Side-chain swaps in a minibinder against FlbT

The target is the flagellar biosynthesis repressor FlbT from Alphaproteobacteria.

Target sequence: MPLKLQIKKGQKIIINGAVLENITAHNVSLLVMNEAAILRDSDILTPEEAVTPASRVYYALQCLYLFPSQHDHHLPHLNDFLESYQRAAPSALPVTSDIRQMVDEGQLYQALKRGRDLILHEKKVLDHVHERLGEELRRTAPGGESEGGGGVGPDPSGAADEGRGGNG

Starting minibinder: SFEEFRRRIERMLRRLRRRLREAREAGDAAEAAELQAFVEFLLLARKMFRPYSGNSDEEQERLRARA

Here is the predicted structure of the unmutated complex.
């Protein structure tokens, strides 16, 4: 069944490994008449962006989906990353099992979407570690007068996307 | 950034390993098991200091072209 694909003005997509850009001033709709591997630019990780365990799983899934002629090359990497993640974080078993099953059934796009849930799980694990380390630090601090969170943290939101910045 | 993430992971590992030792010395088996699991997860994260090396040059170029 043909897929209806909407591409916003200025948006890039990848189709079967080729990068396309809508260079018109308008949103466009296309019918994809045959099976194709499609991802929008917001869904793509570069090799440099895949630097965490969960993003490595996502990245390998992305490669399986976009480069099917290289399936046997990328699949062992995915399997290694999934097993390593699951061993290190058994609470992810529902997510990693779903990914494994979807890949086995050839549902690579669905497996990739599930890979986003693994990235979210990873964020929760790291946030939990931060909370545990901060909470324990407070309990063991002598005097109890240590300044908690004095607003020193770097704020990477410096380059506003002009949403509110024009109002100043 | 990648380098800031790496440094965060290494700081967290040092603190977790110290607290793991303390939990073991106190005989708190449940706390030790939880801390051990976090240490193992962070060791996995530390292995991710370099890009995925399984791509061909052509695959990498296509994925980078969106950037």
């Amino acid at each position: 069944m043909p897929l209806k694909l909407q591409i916003k003005k200025g948006q890039k997509i990848i189709i079967n490994g080729a990068v396309l850009e809508n260079i018109t001033a308008h949103n466009v709709s296309l019918l994809v008449m045959n099976e194709a591997a499609i991802l929008r630019d917001s869904d793509i990780l570069t090799p440099e962006e895949a630097v965490t365990p969960a993003s490595r799983v996502y990245y390998a899934l992305q490669c399986l989906y976009l480069f099917p002629s290289q399936h046997d090359h990328h699949l062992p990497h995915l399997n290694d990353f999934l097993e390593s993640y699951q061993r290190a974080a058994p609470s992810a078993l529902p997510v990693t099992s779903d990914i494994r099953q979807m890949v086995d059934e050839g549902q690579l796009y669905q497996a990739l979407k599930r890979g986003r849930d693994l990235i979210l799980h990873e964020k929760k694990v790291l946030d939990h570690v931060h909370e545990r380390l901060g909470e324990e630090l407070r309990r063991t601090a002598p005097g109890g007068e240590s300044e908690g969170g004095g607003g020193v943290g770097p704020d990477p939101s410096g380059a506003a996307d002009e949403g509110r910045g024009g109002n100043g | 950034s990648f380098e800031e993430f790496r440094r965060r992971i290494e700081r967290m590992l040092r603190r977790l390993r110290r607290r793991l030792r303390e939990a073991r010395e106190a005989g708190d088996a449940a706390e030790a098991a939880e801390l051990q699991a976090f240490v193992e997860f962070l060791l996995l994260a530390r292995k991710m200091f370099r890009p995925y090396s399984g791509n061909s040059d052509e695959e990498q170029e296509r994925l980078r072209a969106r950037a």

Every structure and every change in binding here is computed, not measured.

The first mutant is E40D, in the binder's second helix, where Glu40 only grazes target Ala88. Predicted binding is preserved, so the starting design stays as the reference, the best design so far and the base for the next mutant. Asp40 makes no steady contact, which suggests there is little here to lose.

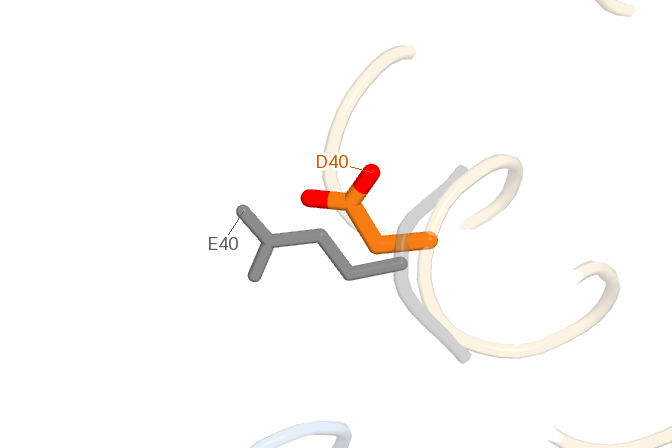
E40D, with the old side chain gray and the new orange; target residues, otherwise blue, are too distant to draw. Throughout, dashed lines are the polar contacts of just the one model drawn; only those that persist from model to model count as bonds in the text.

G54H changes a loop glycine whose backbone hydrogen-bonds to target His73. The computed verdict is neutral, and the reference stands. His54 keeps that bond, lies against target His73 and His77 and hydrogen-bonds to the latter. Binder Tyr52 loses His77, so one contact may simply replace another.

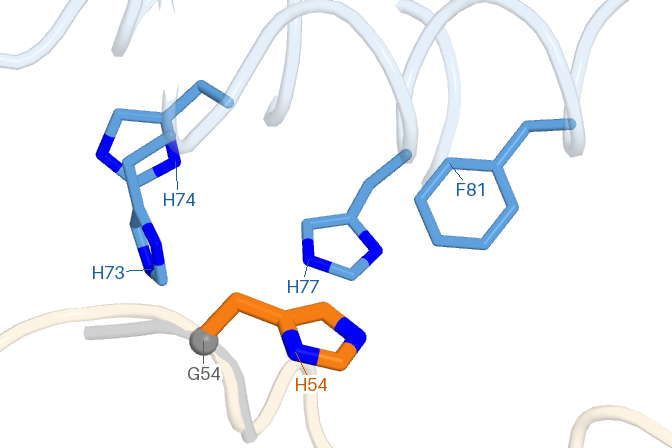
G54H beside target His73, His74, His77 and Phe81.

Consider R66A in the third helix. Arg66 lies against target Asp41 and Ile44, hydrogen-bonds to their backbones and forms a salt bridge with Glu49. Predicted affinity is raised, making this the reference. Ala66 nestles against target Val19 and Ile44, and binder Leu63 also reaches Ile44. This greasy patch seems to suit a small nonpolar residue better than a long charged one, despite the lost polar bonds.

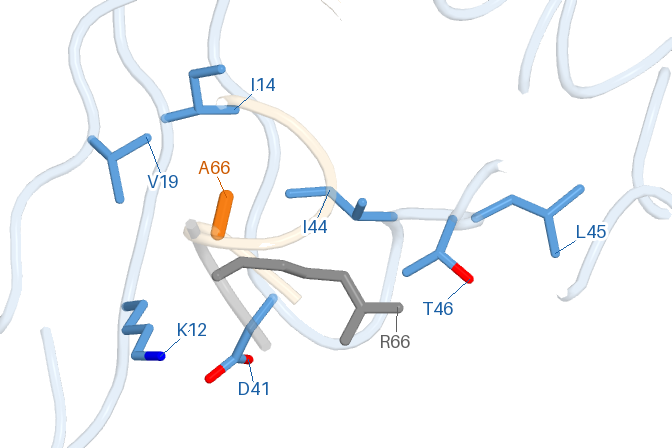
R66A with target Val19, Asp41 and Ile44.

In F2L+M12T+A37G, Phe2 starts against target Val51 and Met12 against Val129 and Leu133, while binder Ala37 has no steady partner. The modelled association is essentially unaltered, so the reference stays. Leu2 loses contact, Thr12 and Gly37 only brush the target, and the pose shifts. New contacts, including binder Met48 with target Phe81, may compensate.

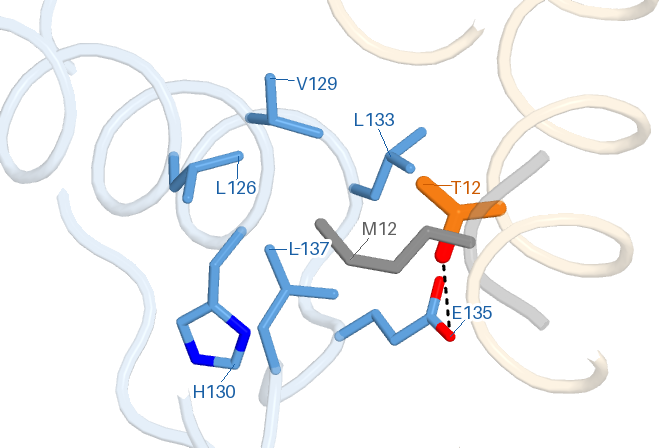
M12T within the triple mutant, near target Val129, His130 and Leu133.

Grafting M12T alone onto the reference, again removing the methionine from target Val129 and Leu133, leaves the predicted grip unchanged, and it is not kept. Thr12 skims those residues, while binder Arg8 gains a hydrogen bond to target His130. The methionine's packing looks dispensable.

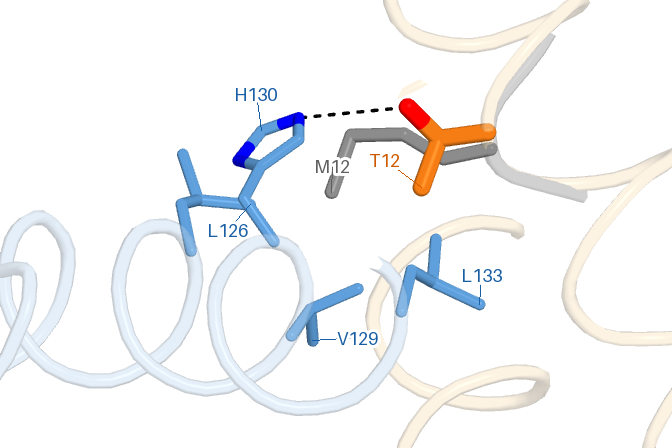
M12T alone, with target Leu126, Val129, His130 and Leu133.

Next is F41E+N55S+A67M. Phe41 sits among target Tyr85, Ala88, Ala89, Glu122, Val125 and Leu126. Binder Asn55 hydrogen-bonds to target Tyr59 and touches Cys63, and binder Ala67 meets target Ile44. Predicted binding is severely impaired, and the mutant is dropped. The pose shifts, leaving Glu41 against target Val125 and His128. Ser55 keeps its hydrogen bond and Met67 adds target Thr46. Putting a charge into a largely nonpolar pocket is the likeliest cause, though that swap is not isolated.

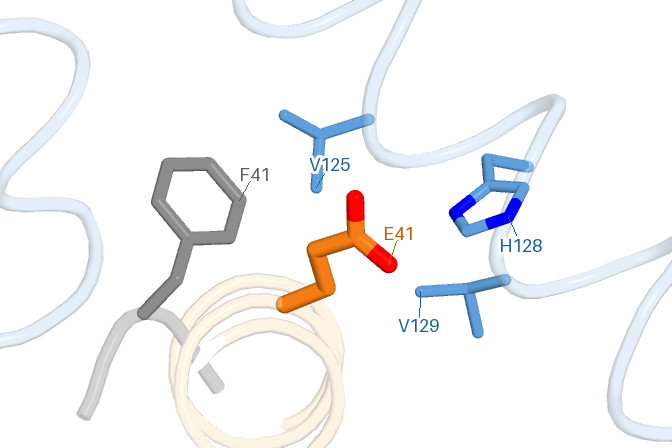
F41E, with the old binder laid onto the new pose, near target Val125, His128 and Val129.

G54T+Q60W+R62S alters the glycine bonded to target His73, a glutamine on target Pro47 and an arginine hydrogen-bonded to the backbone of target Gly17. The computed verdict is a loss, so the reference holds. Thr54 and Trp60 keep the old contacts, but Ser62 loses the bond and only grazes the target. That may be the cost, although the other swaps could contribute.

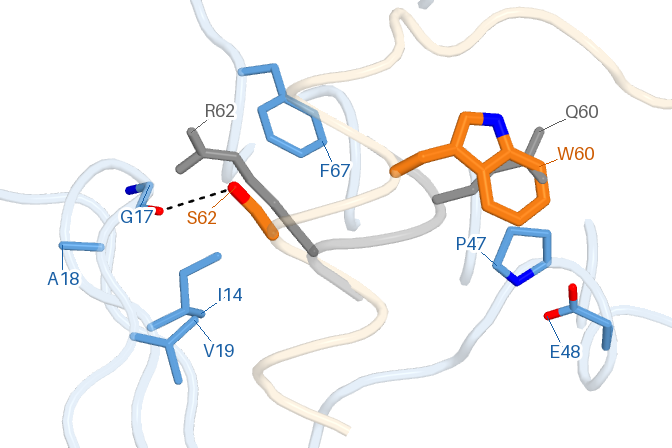
R62S and Q60W with target Ile14, Gly17, Val19 and Pro47.

Take L35V+Y52I+R64G. Leu35 brushes target Arg132, Tyr52 rests on target Arg56, Tyr59 and Phe81, and Arg64 touches target Pro47 and pairs with Glu48. Predicted affinity is lowered, and none is kept. Val35 and Gly64 make no steady contact, while Ile52 trades target Phe81 for Pro47 and Ala50. The missing ring, the broken salt bridge and a flexible glycine in a helix are all plausible causes.

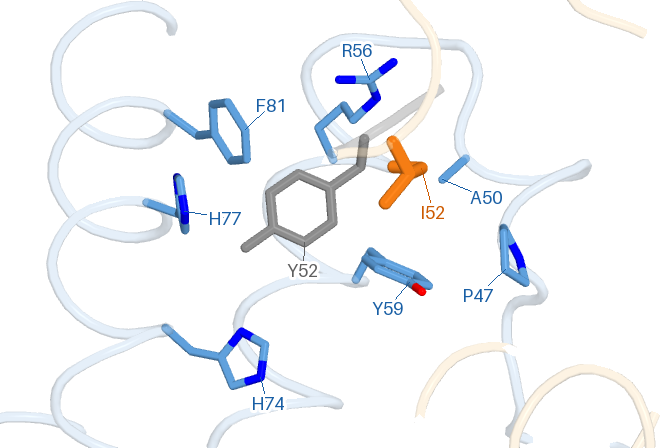
Y52I among target Pro47, Ala50, Arg56, Tyr59 and Phe81.

F2L+M12T+L35F replaces the phenylalanine on target Val51, the methionine on Val129 and Leu133, and the leucine near Arg132. It strengthens the modelled association and becomes the reference. Leu2 and Thr12 make little contact, but Phe35 lies against target Arg132, as binder Glu34 and Phe38 now do. Aromatic rings pair well with arginine, and the other two swaps appear in neutral mutants above, so Phe35 is the likely contributor, though untested alone.

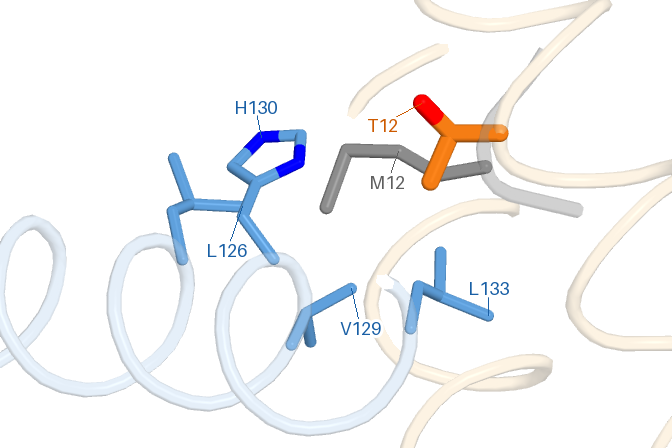
The M12T swap of F2L+M12T+L35F, near target Val129, His130 and Leu133.

R15P replaces a first-helix arginine resting on target Leu133. Grafting it on loosens the predicted grip, so Arg15 stays. Pro15 still touches that leucine. The trouble is probably the backbone, since proline lacks the amide hydrogen that a helix uses for bonding.

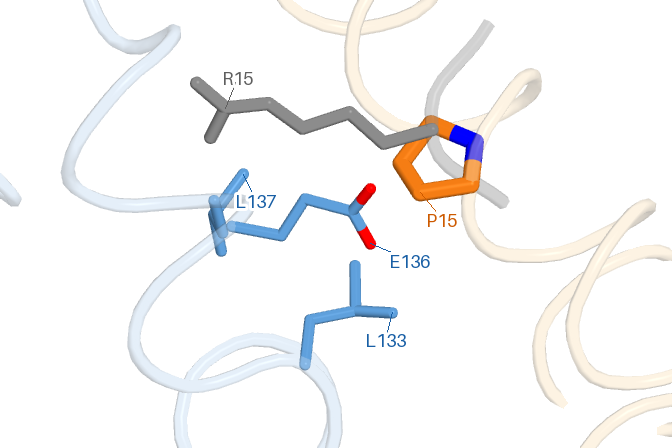
R15P with target Leu133, Glu136 and Leu137.

F38W enlarges a second-helix ring lying on target His128, Val129 and Arg132. Predicted binding is impaired, and Phe38 stays. Trp38 keeps those partners and adds target Pro154, but binder Glu34 and Phe35 no longer pack against Arg132. The bigger ring may disturb the cluster around that arginine.

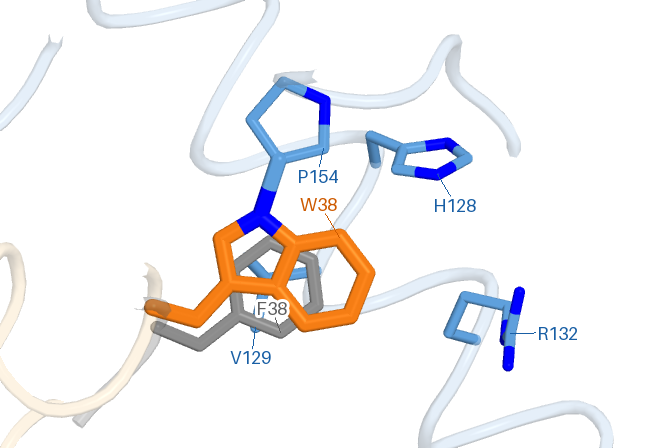
F38W with target His128, Val129, Arg132 and Pro154.

F49N changes a loop phenylalanine that leans on target Val51. The computed verdict is a gain, and this becomes the reference. Asn49 hardly reaches the valine, while binder Leu2 now settles against it. A polar residue may suit the loop better, but the contacts do not clearly explain the gain.

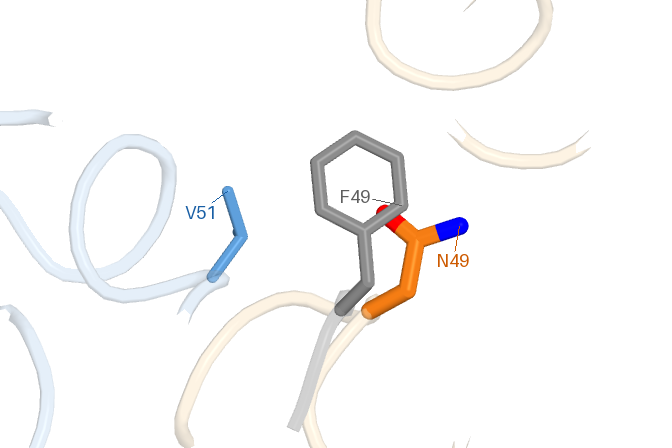
F49N beside target Val51.

Consider R19N+E59V+R64Q. Arg19 hydrogen-bonds to the backbone of target Arg132, Glu59 touches target Phe67 and hydrogen-bonds to His74, and Arg64 pairs with target Glu48. Expected affinity is lowered, so the reference stands. Asn19 touches target Glu136 and Val59 retains Phe67, but Gln64 makes only glancing contact. All three polar links are gone, and any could matter.

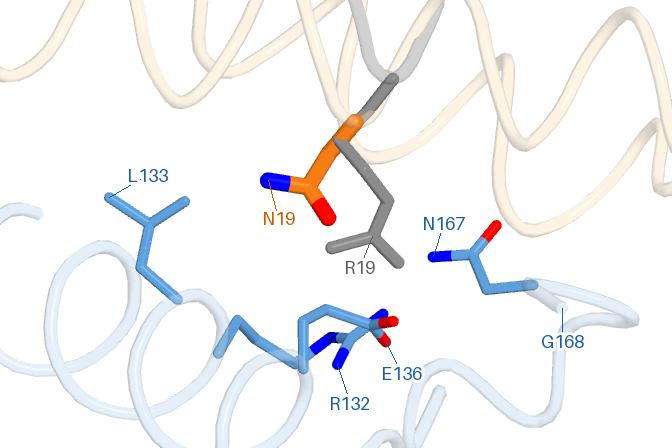
R19N near target Arg132, Leu133 and Glu136.

E59P changes only the third-helix glutamate that meets target Phe67 and His74. It weakens the modelled association and is dropped. Pro59 keeps Phe67 but loses the histidine bond, and binder Asn55 no longer packs against target Tyr59. The lost bond is a likely cause, perhaps alongside strain from proline.

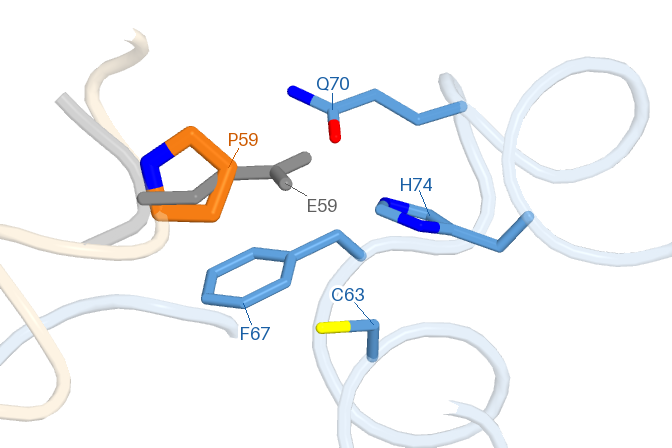
E59P with target Cys63, Phe67, Gln70 and His74.

In F5R+R50Q+N55D, Phe5 starts on target Thr52 and Pro154, Arg50 bonds through its backbone to target Arg56, and Asn55 bonds to target Tyr59. The predicted grip is unchanged, as is the reference. Arg5 only skims target Val51, while Gln50 and Asp55 keep their hydrogen bonds. Removing a positive charge beside Arg56 may offset the lost packing.

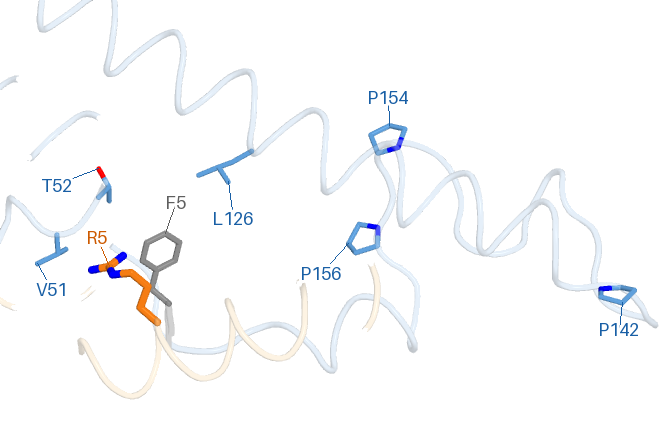
F5R near target Val51, Thr52 and Pro154.

M48Q replaces a second-helix methionine touching target Thr52, Pro53, Arg56 and Phe81. Predicted binding is preserved, and the reference keeps Met48. Gln48 retains only Arg56, including the backbone hydrogen bond, which may matter more than the wider packing.

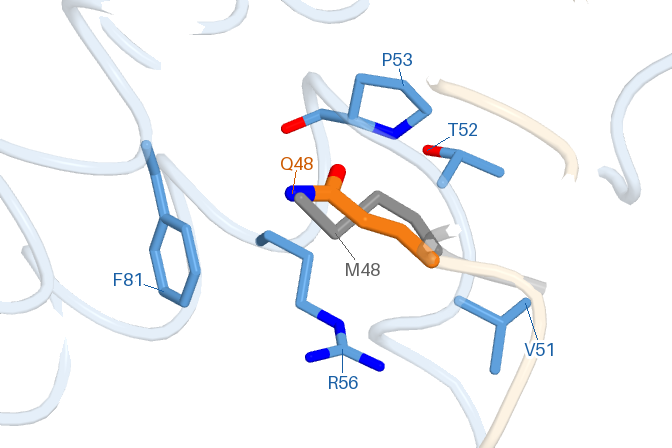
M48Q with target Thr52, Pro53, Arg56 and Phe81.

F35Y adds a hydroxyl to the ring on target Arg132. The computed verdict is neutral, so Phe35 stays. The pose shifts and Tyr35 only brushes target Arg132 and Glu136, while binder Arg19 gains packing and a hydrogen bond with target Leu133, possibly making up the difference.

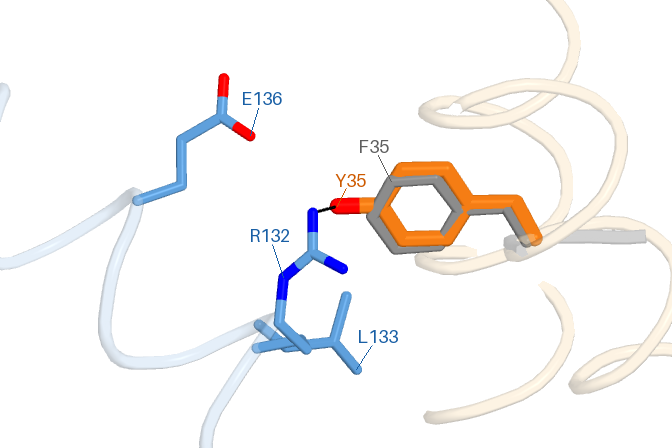
F35Y beside target Arg132, Leu133 and Glu136.

Take F5R+A45M+M48F. Phe5 touches target Thr52 and Pro154, Ala45 touches target Pro53, and Met48 spans target Thr52, Pro53, Arg56 and Phe81. Predicted affinity is neither raised nor lowered, and the reference holds. Phe48 keeps the methionine's partners, and Met45 adds target Thr52, Glu122 and Leu126. Arg5 makes little contact, so gains and losses may cancel.

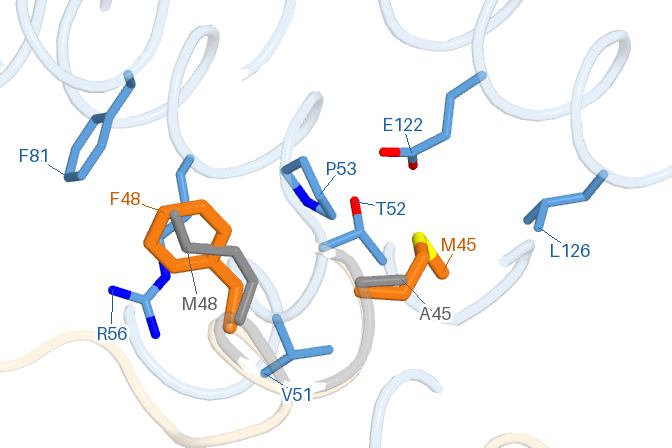
M48F and A45M with target Thr52, Pro53, Arg56, Phe81, Glu122 and Leu126.

S1F+R8H+E59F changes two residues without steady partners, plus the glutamate on target Phe67 and His74. It weakens the modelled association and is dropped. Phe1 stays unengaged, His8 hydrogen-bonds to target His130, and Phe59 touches target Phe67 and Gln70. Losing the His74 bond is again a plausible cause, though binder Arg19 also loses its bond to target Arg132.

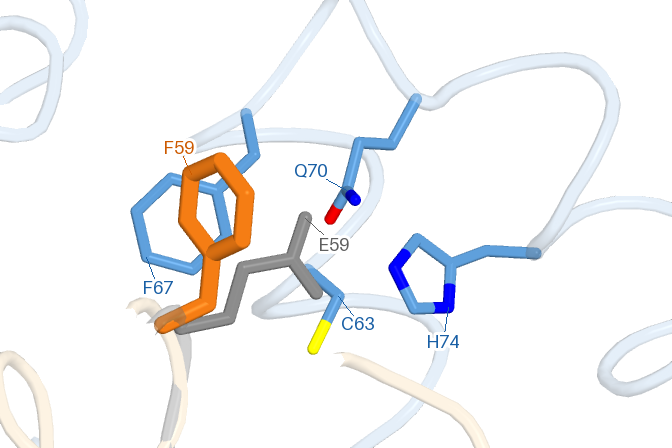
E59F with target Cys63, Phe67, Gln70 and His74.

The best design overall carries F2L+M12T+L35F+F49N+R66A. It is predicted to bind far better than the start, with a confidently modelled interface.

Final sequence: SLEEFRRRIERTLRRLRRRLREAREAGDAAEAAEFQAFVEFLLLARKMNRPYSGNSDEEQERLRAAA

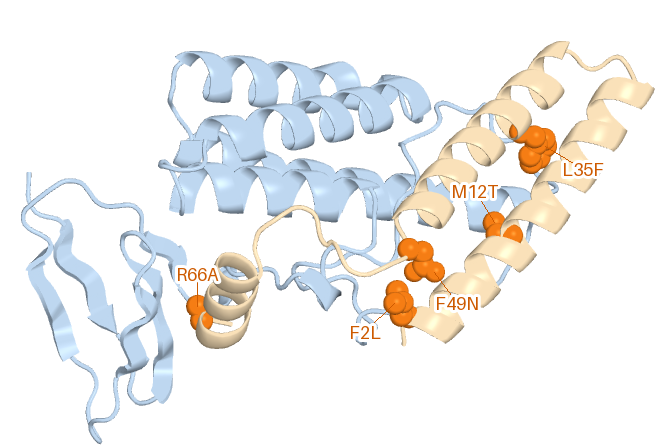
The final complex, with the target pale blue, the binder pale orange and side chains that differ from the start as orange spheres.

Against FlbT, the predictions favor an aromatic face on the binder's second helix: Phe41 in the pocket around target Tyr85, Ala88 and Val125, Phe38 rather than tryptophan on target His128 and Val129, and phenylalanine or tyrosine at 35 beside target Arg132, which also pairs with binder Glu31 and Glu34. They favor a small nonpolar residue at binder position 66 and asparagine over phenylalanine at 49.

They also favor keeping binder Glu59, since every mutant replacing it loses the bond to target His74 and fares worse. Binder Tyr52, Arg19, Arg62 and Arg64 look worth keeping, although, as with Phe41, that evidence comes from combined swaps. Binder positions 12, 40, 48 and 54 each tolerate a single swap. The models argue against proline at helical positions 15 and 59, probably against a charge at 41, and against assuming that a bigger side chain with more contacts will bind better.